Designing a minibinder against Target of myb1 homolog

How does a small helical protein hold on to a surface where greasy side chains sit among charged ones and exposed backbone? It has to cover the nonpolar parts while offering partners to any polar groups it takes away from water. Our target is Target of myb1 homolog (Chicken), isoform CRA_b, from Euarchontoglires, and our binder has 76 residues. Every structure here is predicted, and every outcome comes from scoring its interface rather than from measurement.

The target sequence is: MDFLLGNPFSSPVGQRIEKATDGSLQSEDWALNMEICDIINETEEGPKDAFRAVKKRIVGNKNFHEVMLALTVLETCVKNCGHRFHVLVASQDFVENVLVRTILPKNNPPTIVHDKVLNLIQSWADAFRSSPDLTGVVAVYEDLRRKGLEFPMTDLDMLSPIHTPQRSGCPEPPVPPLPFPYPCFVPPARAPPTWGSSVD

The starting binder is: NERLERELRRLYEILEILQIELAILEIILKELEDAGDGEDEEARQAAIEATKNAMAYVKMKIRNVNMQIADVERRQ

Predicted starting complex, target first:
Amino acid sequence: MDFLLGNPFSSPVGQRIEKATDGSLQSEDWALNMEICDIINETEEGPKDAFRAVKKRIVGNKNFHEVMLALTVLETCVKNCGHRFHVLVASQDFVENVLVRTILPKNNPPTIVHDKVLNLIQSWADAFRSSPDLTGVVAVYEDLRRKGLEFPMTDLDMLSPIHTPQRSGCPEPPVPPLPFPYPCFVPPARAPPTWGSSVD
Amino acid sequence: NERLERELRRLYEILEILQIELAILEIILKELEDAGDGEDEEARQAAIEATKNAMAYVKMKIRNVNMQIADVERRQ
Repeated sequence: MDFLLGNPFSSPVGQRIEKATDGSLQSEDWALNMEICDIINETEEGPKDAFRAVKKRIVGNKNFHEVMLALTVLETCVKNCGHRFHVLVASQDFVENVLVRTILPKNNPPTIVHDKVLNLIQSWADAFRSSPDLTGVVAVYEDLRRKGLEFPMTDLDMLSPIHTPQRSGCPEPPVPPLPFPYPCFVPPARAPPTWGSSVD
Repeated sequence: NERLERELRRLYEILEILQIELAILEIILKELEDAGDGEDEEARQAAIEATKNAMAYVKMKIRNVNMQIADVERRQ
């Protein structure tokens, strides 16, 4: 219903987010995720339009595959876009009322969704702690910690051995990917079993 | 200063690795596209799409590293 102005998928970036988070996708569409980041960075309305579309895919959505795809789009955009987008997603309102709400026990979220949300909150709180305009997520993170919420042990990517010249010890592929003798340059946000030792 | 120079060296090393991985993926994609309709065309098409997707991921990583390099160089 275009009349409602709240149709978050009608904008150029919204259309792409709808496609990138469609439950029929078998895996992430990284070319589309890159295009989404470009629109956010290059247009005045891109940050707000993308923010609305990602929220639409998360809020109240029982299709947790679409939620996971949306969380991946969100993570990708935070890593590749600037302050105009960060200020929207780091707000206390978004973090509490969209992200934390999604993982409330009454919604019975899958463990993978629950852990992803907590990883994003922790990651953003750490990254934005020194940014005065972006402390909303820090406040939510500290509140969750104070309430006793356990944040999942991520694979501690900063402690992962990207550290040494280990190209000769490159790991075996994490899954039997037919064409991908992937070396260790892939960031192990999910602790892939085969990332290895790139040389520094 | 010394810390910024070390960070810049680390970023360029990562960039070189990513560029090599992209070049390898380009070779793999070309071999898959040139192979024709062998015995398992469905598997070949799936591998083509997976390779293109991996290339997009690596391109995103390269862009992110270049942004970090530009930021470090600006601070010098």

At the outset, the binder engages through its second helix. Its N53 hydrogen-bonds to the backbone of target E28 and W30, and its N53, A56, Y57 and M60 gather around that tryptophan. Farther along, binder R63 forms a salt bridge with target D38, and binder N64 hydrogen-bonds to the backbone of target K79.

We begin with R10N+A54L+M60L in the binder. R10, in the first helix, has no lasting contact, A54 grazes target Y182, and M60 lies against target W30, M34 and T76. The variant ranks far better and becomes our working design. The binder sits differently, with L60 meeting the same partners and neither N10 nor L54 holding a contact. Leucine, less flexible than methionine, may fill this nonpolar patch at a smaller cost in freedom, though we cannot separate the replacements.

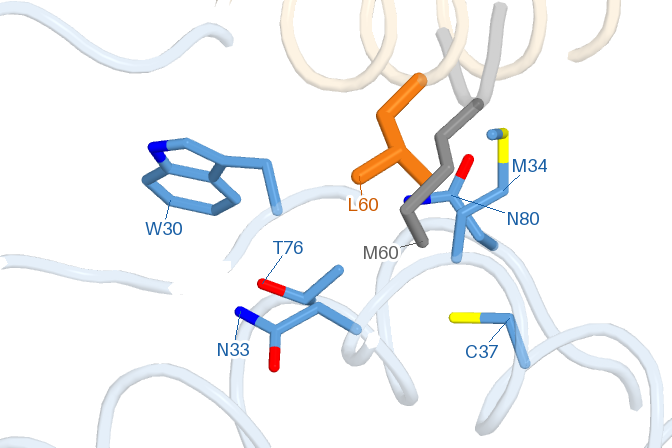
M60L is shown near target W30, M34 and T76, with the old side chain gray, the new one orange and target residues blue. Dashes in these pictures mark polar contacts in a single prediction; the discussion ignores those that don't recur across predictions.

Next comes N10D+A47Y+Y57E. N10 and A47 have no steady partners, while Y57 rests on target W30 and P187. The ranking is about the same, and we keep the working design. In a different pose, Y47 reaches target F185 and P187, and E57 both touches and hydrogen-bonds to W30. New contacts, then, need not bring a net gain.

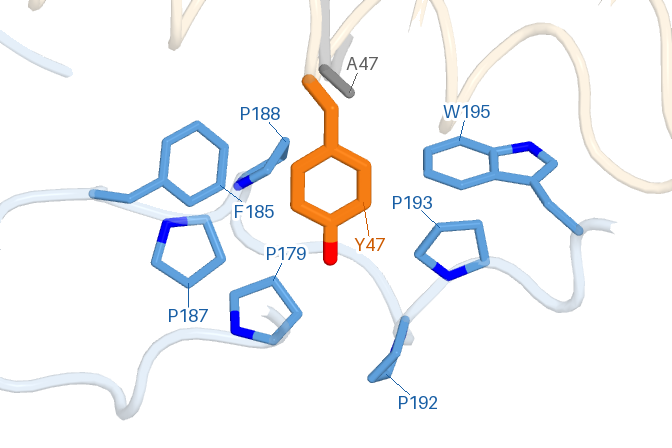
A47Y is shown with target F185, P187 and nearby residues.

Now consider R6I+Y57K, which replaces an arginine with no regular contact and that same tyrosine on target W30 and P187. This is superior by the score, and both replacements carry forward. The pose changes, with I6 still unengaged and K57 lying against W30. Lysine may suit the indole ring by offering a hydrocarbon stem and a positive charge, although I6 could contribute indirectly.

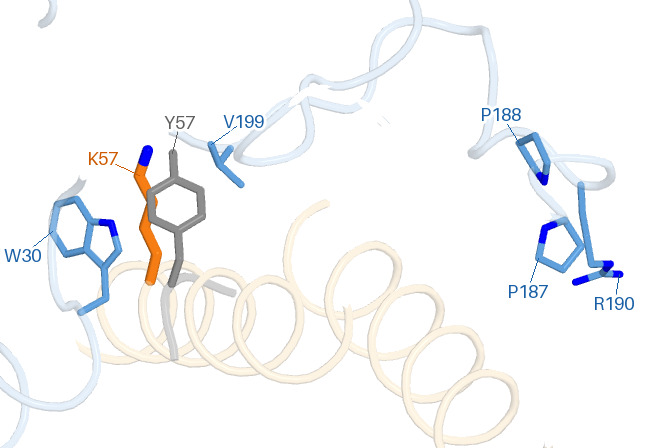
Y57K appears beside target W30 and P187.

The following step is I17V+R63F. I17 has no steady partner, whereas R63 leans on target M34 and pairs with D38. The result ranks far worse, and the binder cannot be placed with confidence. Phenylalanine cannot make a salt bridge, which is a plausible cause, but the smaller valine might also loosen the binder's own packing.

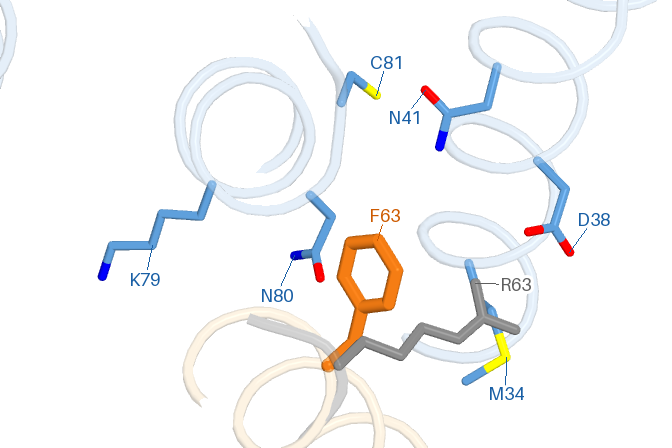
R63F is laid onto the earlier pose near target M34 and D38.

In E21R+A46R+L54F, only L54 starts with a contact, which in the current working design is target L178. By the score, this variant is far inferior. It adopts another pose, where R21 touches target M34 and pairs with D38, and F54 meets W30 and A31. The new side chains may be competing for surfaces the second helix already serves.

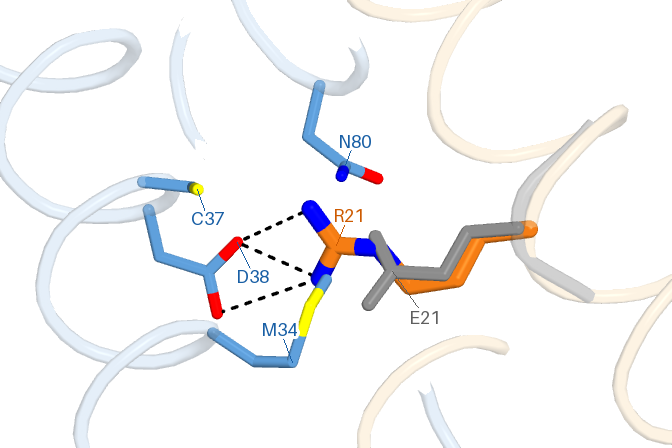
E21R is shown near target M34 and D38, with the old binder laid onto the new pose.

We turn to I20E+N53E+K61P. I20 and K61 lack stable contacts, while N53 bonds to the backbone of target E28 and W30. This ranks far worse, with no reliable pose. Glutamate lacks asparagine's hydrogen-bond donor, and proline tends to break a helix, so either could be responsible, as could the new charge at position 20.

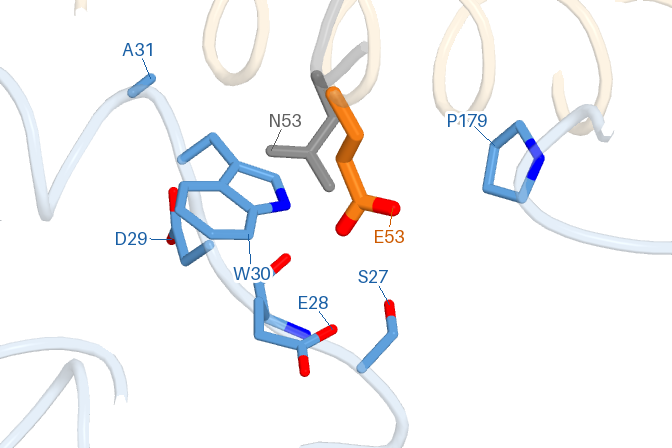
N53E is overlaid on the earlier pose beside target E28, D29 and W30.

What about L18I+K57E? L18 has no persistent contact, and K57 lies on target W30. The pair is far inferior by the score. The pose differs, yet E57 still touches W30 and I18 remains unengaged. The charge reversal is a reasonable suspect. Glutamate looked harmless earlier, but it was then compared with tyrosine and accompanied by other replacements.

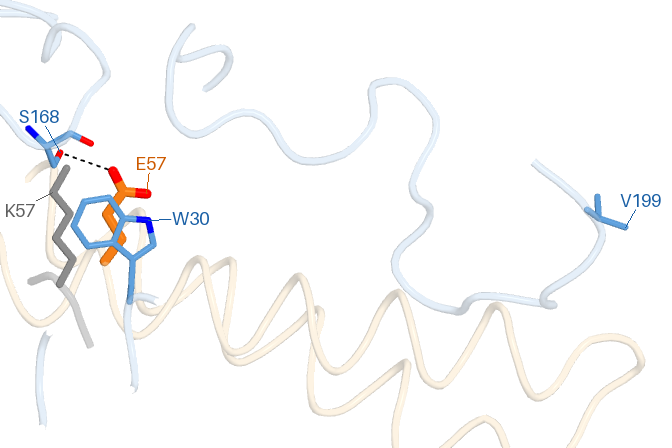
K57E is shown with target W30, S168 and V199.

The step I6K+N10Q+I24V changes first-helix residues that have no steady hold on the target. The ranking hardly moves, and the working design stays. The pose shifts without any of the new side chains gaining a contact, which suggests some tolerance at these positions.

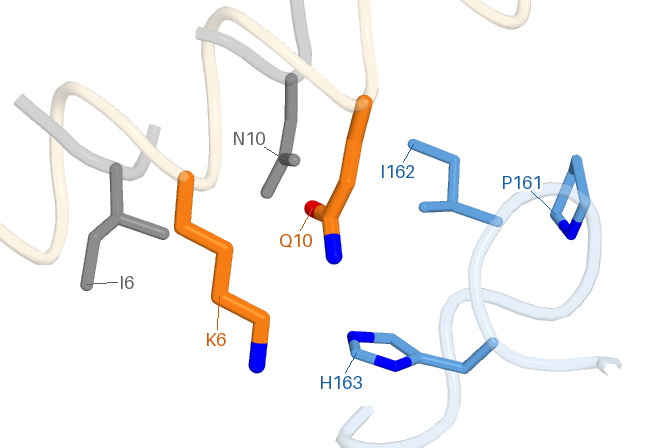
N10Q and I6K appear with target P161, I162 and H163.

With L18Y+V58T, we change one residue in each helix, neither in regular contact with the target. The variant comes out roughly level and is not adopted. Although the pose differs, Y18 and T58 find no lasting partners, perhaps explaining the lack of effect.

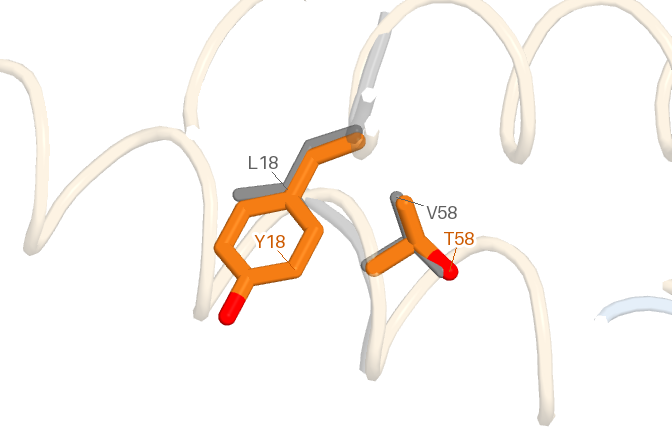
L18Y and V58T are shown with the old binder laid onto the new pose and no target residue close enough to draw.

Now take L54P+A56V+L60M. L54 touches target L178, A56 fits against W30 and A31, and L60 now sits on M34, T76 and N80. The combination ranks far worse and yields no trustworthy pose. Proline may distort the helix, valine may crowd a space suited to alanine, and methionine undoes an earlier replacement. We cannot apportion the loss among them.

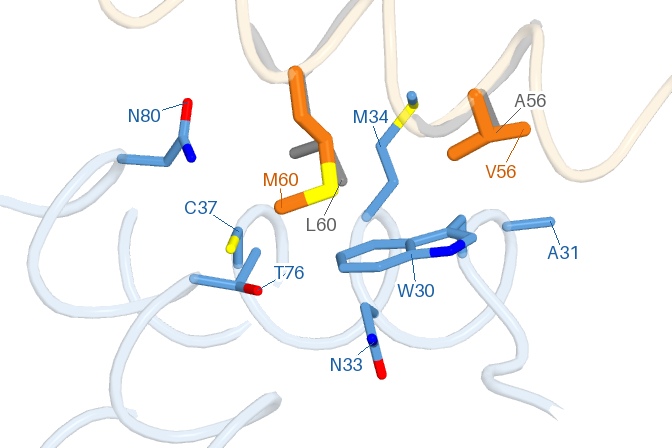
L60M and A56V are laid onto the earlier pose near target W30, A31, M34 and T76.

Then we have K61L+R63K. K61 has no steady partner, and R63 contacts target M34 and D38. The score puts this variant far below the working design. In the altered pose, K63 keeps the salt bridge but loses the packing against M34, while L61 is unengaged. Arginine may therefore supply more than charge, though the leucine could also matter.

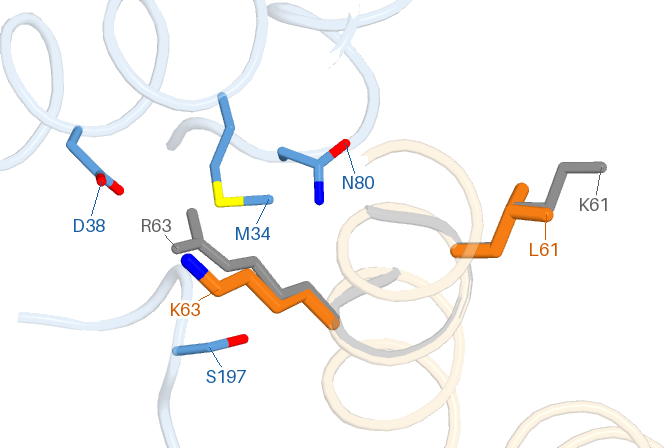
R63K and K61L appear near target M34 and D38, with the old binder laid onto the new pose.

In L18Y+N53L+A56L, we replace the unengaged L18, the N53 that bonds to target backbone, and the A56 beside target W30 and A31. This is far inferior by the score, and its placement is uncertain. Since L18Y was tolerated before, suspicion falls on the leucines: one removes side-chain hydrogen bonding, and the other adds bulk beside the tryptophan.

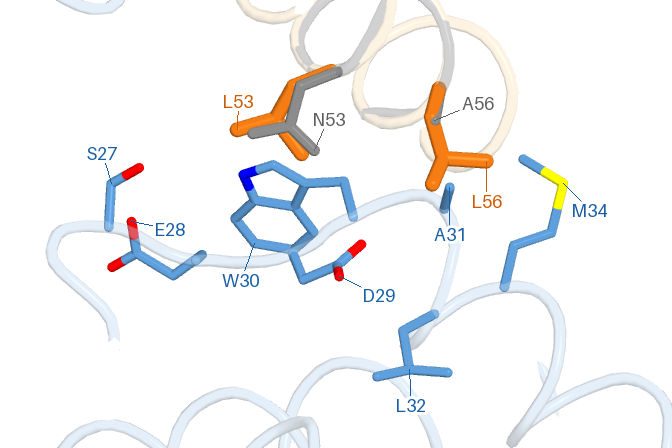
N53L and A56L are overlaid on the earlier pose near target E28, W30 and A31.

Our next step is E21M+K57N+K61H, where only K57 has an existing partner, target W30. It ranks worse. N57 still touches W30, and M21 and H61 gain no steady contacts, but the pose shifts and binder L60 loses target N80. The shorter, neutral asparagine may support the helix less well against the ring.

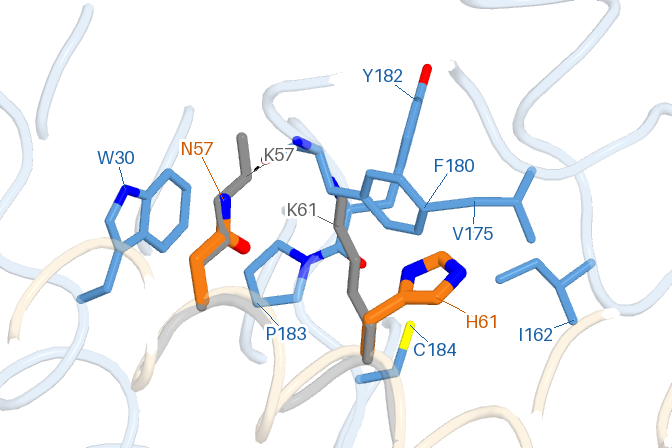
K61H and K57N are shown near target W30, F180 and Y182, with the old binder laid onto the new pose.

Consider I14W+K57I. I14 reaches from the first helix to target L159, and K57 rests on W30. The variant ranks far worse, leaving no dependable pose to inspect. Tryptophan may be too large at position 14, and isoleucine lacks lysine's reach and charge.

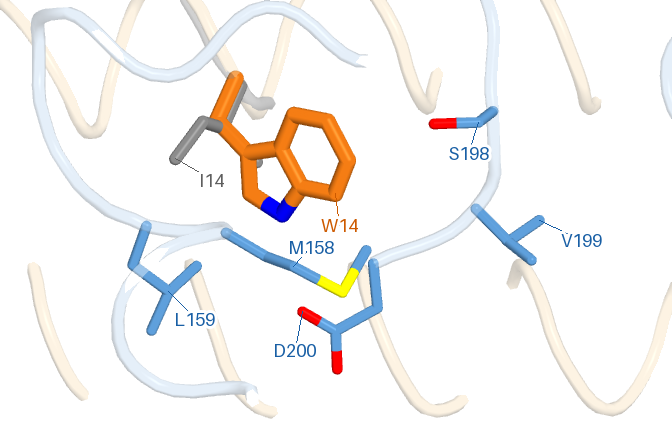
I14W is laid onto the earlier pose beside target M158 and L159.

In L18Y+A43L+K57I, the lysine on target W30 changes along with L18 and A43, which have no stable contacts. The outcome is far inferior by the score, again without a credible pose. K57I is common to this step and the previous one, which strengthens the case against it, although A43L is never tested separately.

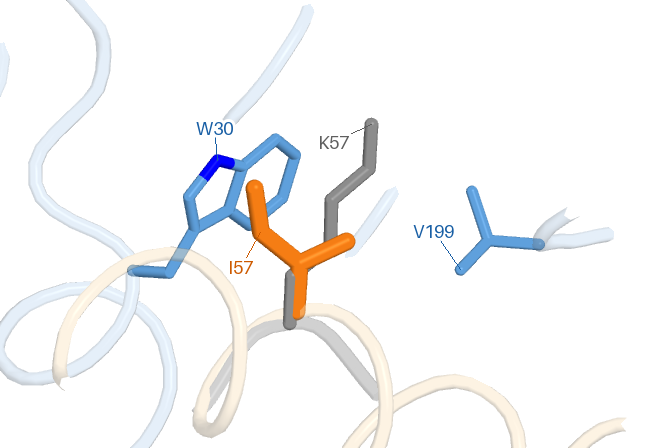
K57I is overlaid on the earlier pose near target W30 and V199.

The best design overall is thus the one from the third step, carrying R6I+R10N+A54L+Y57K+M60L. It ranks far better than the start, and its interface is predicted with confidence.

Its sequence is: NERLEIELRNLYEILEILQIELAILEIILKELEDAGDGEDEEARQAAIEATKNLMAKVKLKIRNVNMQIADVERRQ

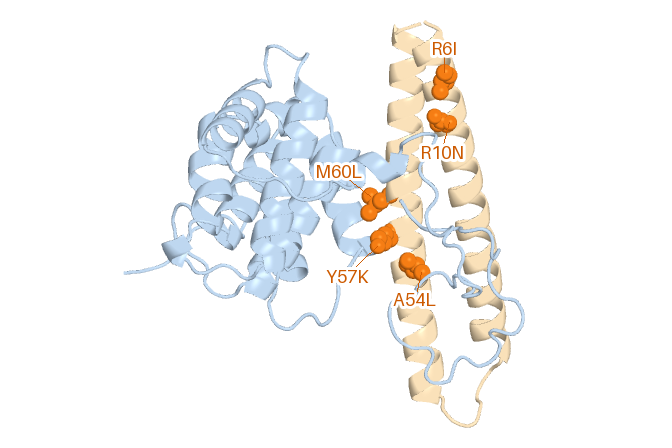
The whole final complex shows the target in pale blue and the binder in pale orange, with side chains that differ from the start as orange spheres.

So what does this target want? The predictions favor an unbroken helix running across its W30 and M34. On that helix, they favor asparagine at 53 to bond with the target backbone, a small alanine at 56, lysine at 57 against the tryptophan, leucine at 60 on target M34, T76 and N80, and arginine at 63 to combine packing with a salt bridge to D38. Around this center, binder I14, L54, K59 and M67 touch target L159, L178, M34 and N80 respectively, while binder N64 bonds to the backbone of target K79.

The predictions disfavor designs with proline in that helix, extra bulk at 14 or 56, loss of N53 or R63, or an acidic, short polar or branched nonpolar residue in place of K57. Because every step combines replacements, these preferences are inferences about predicted binding.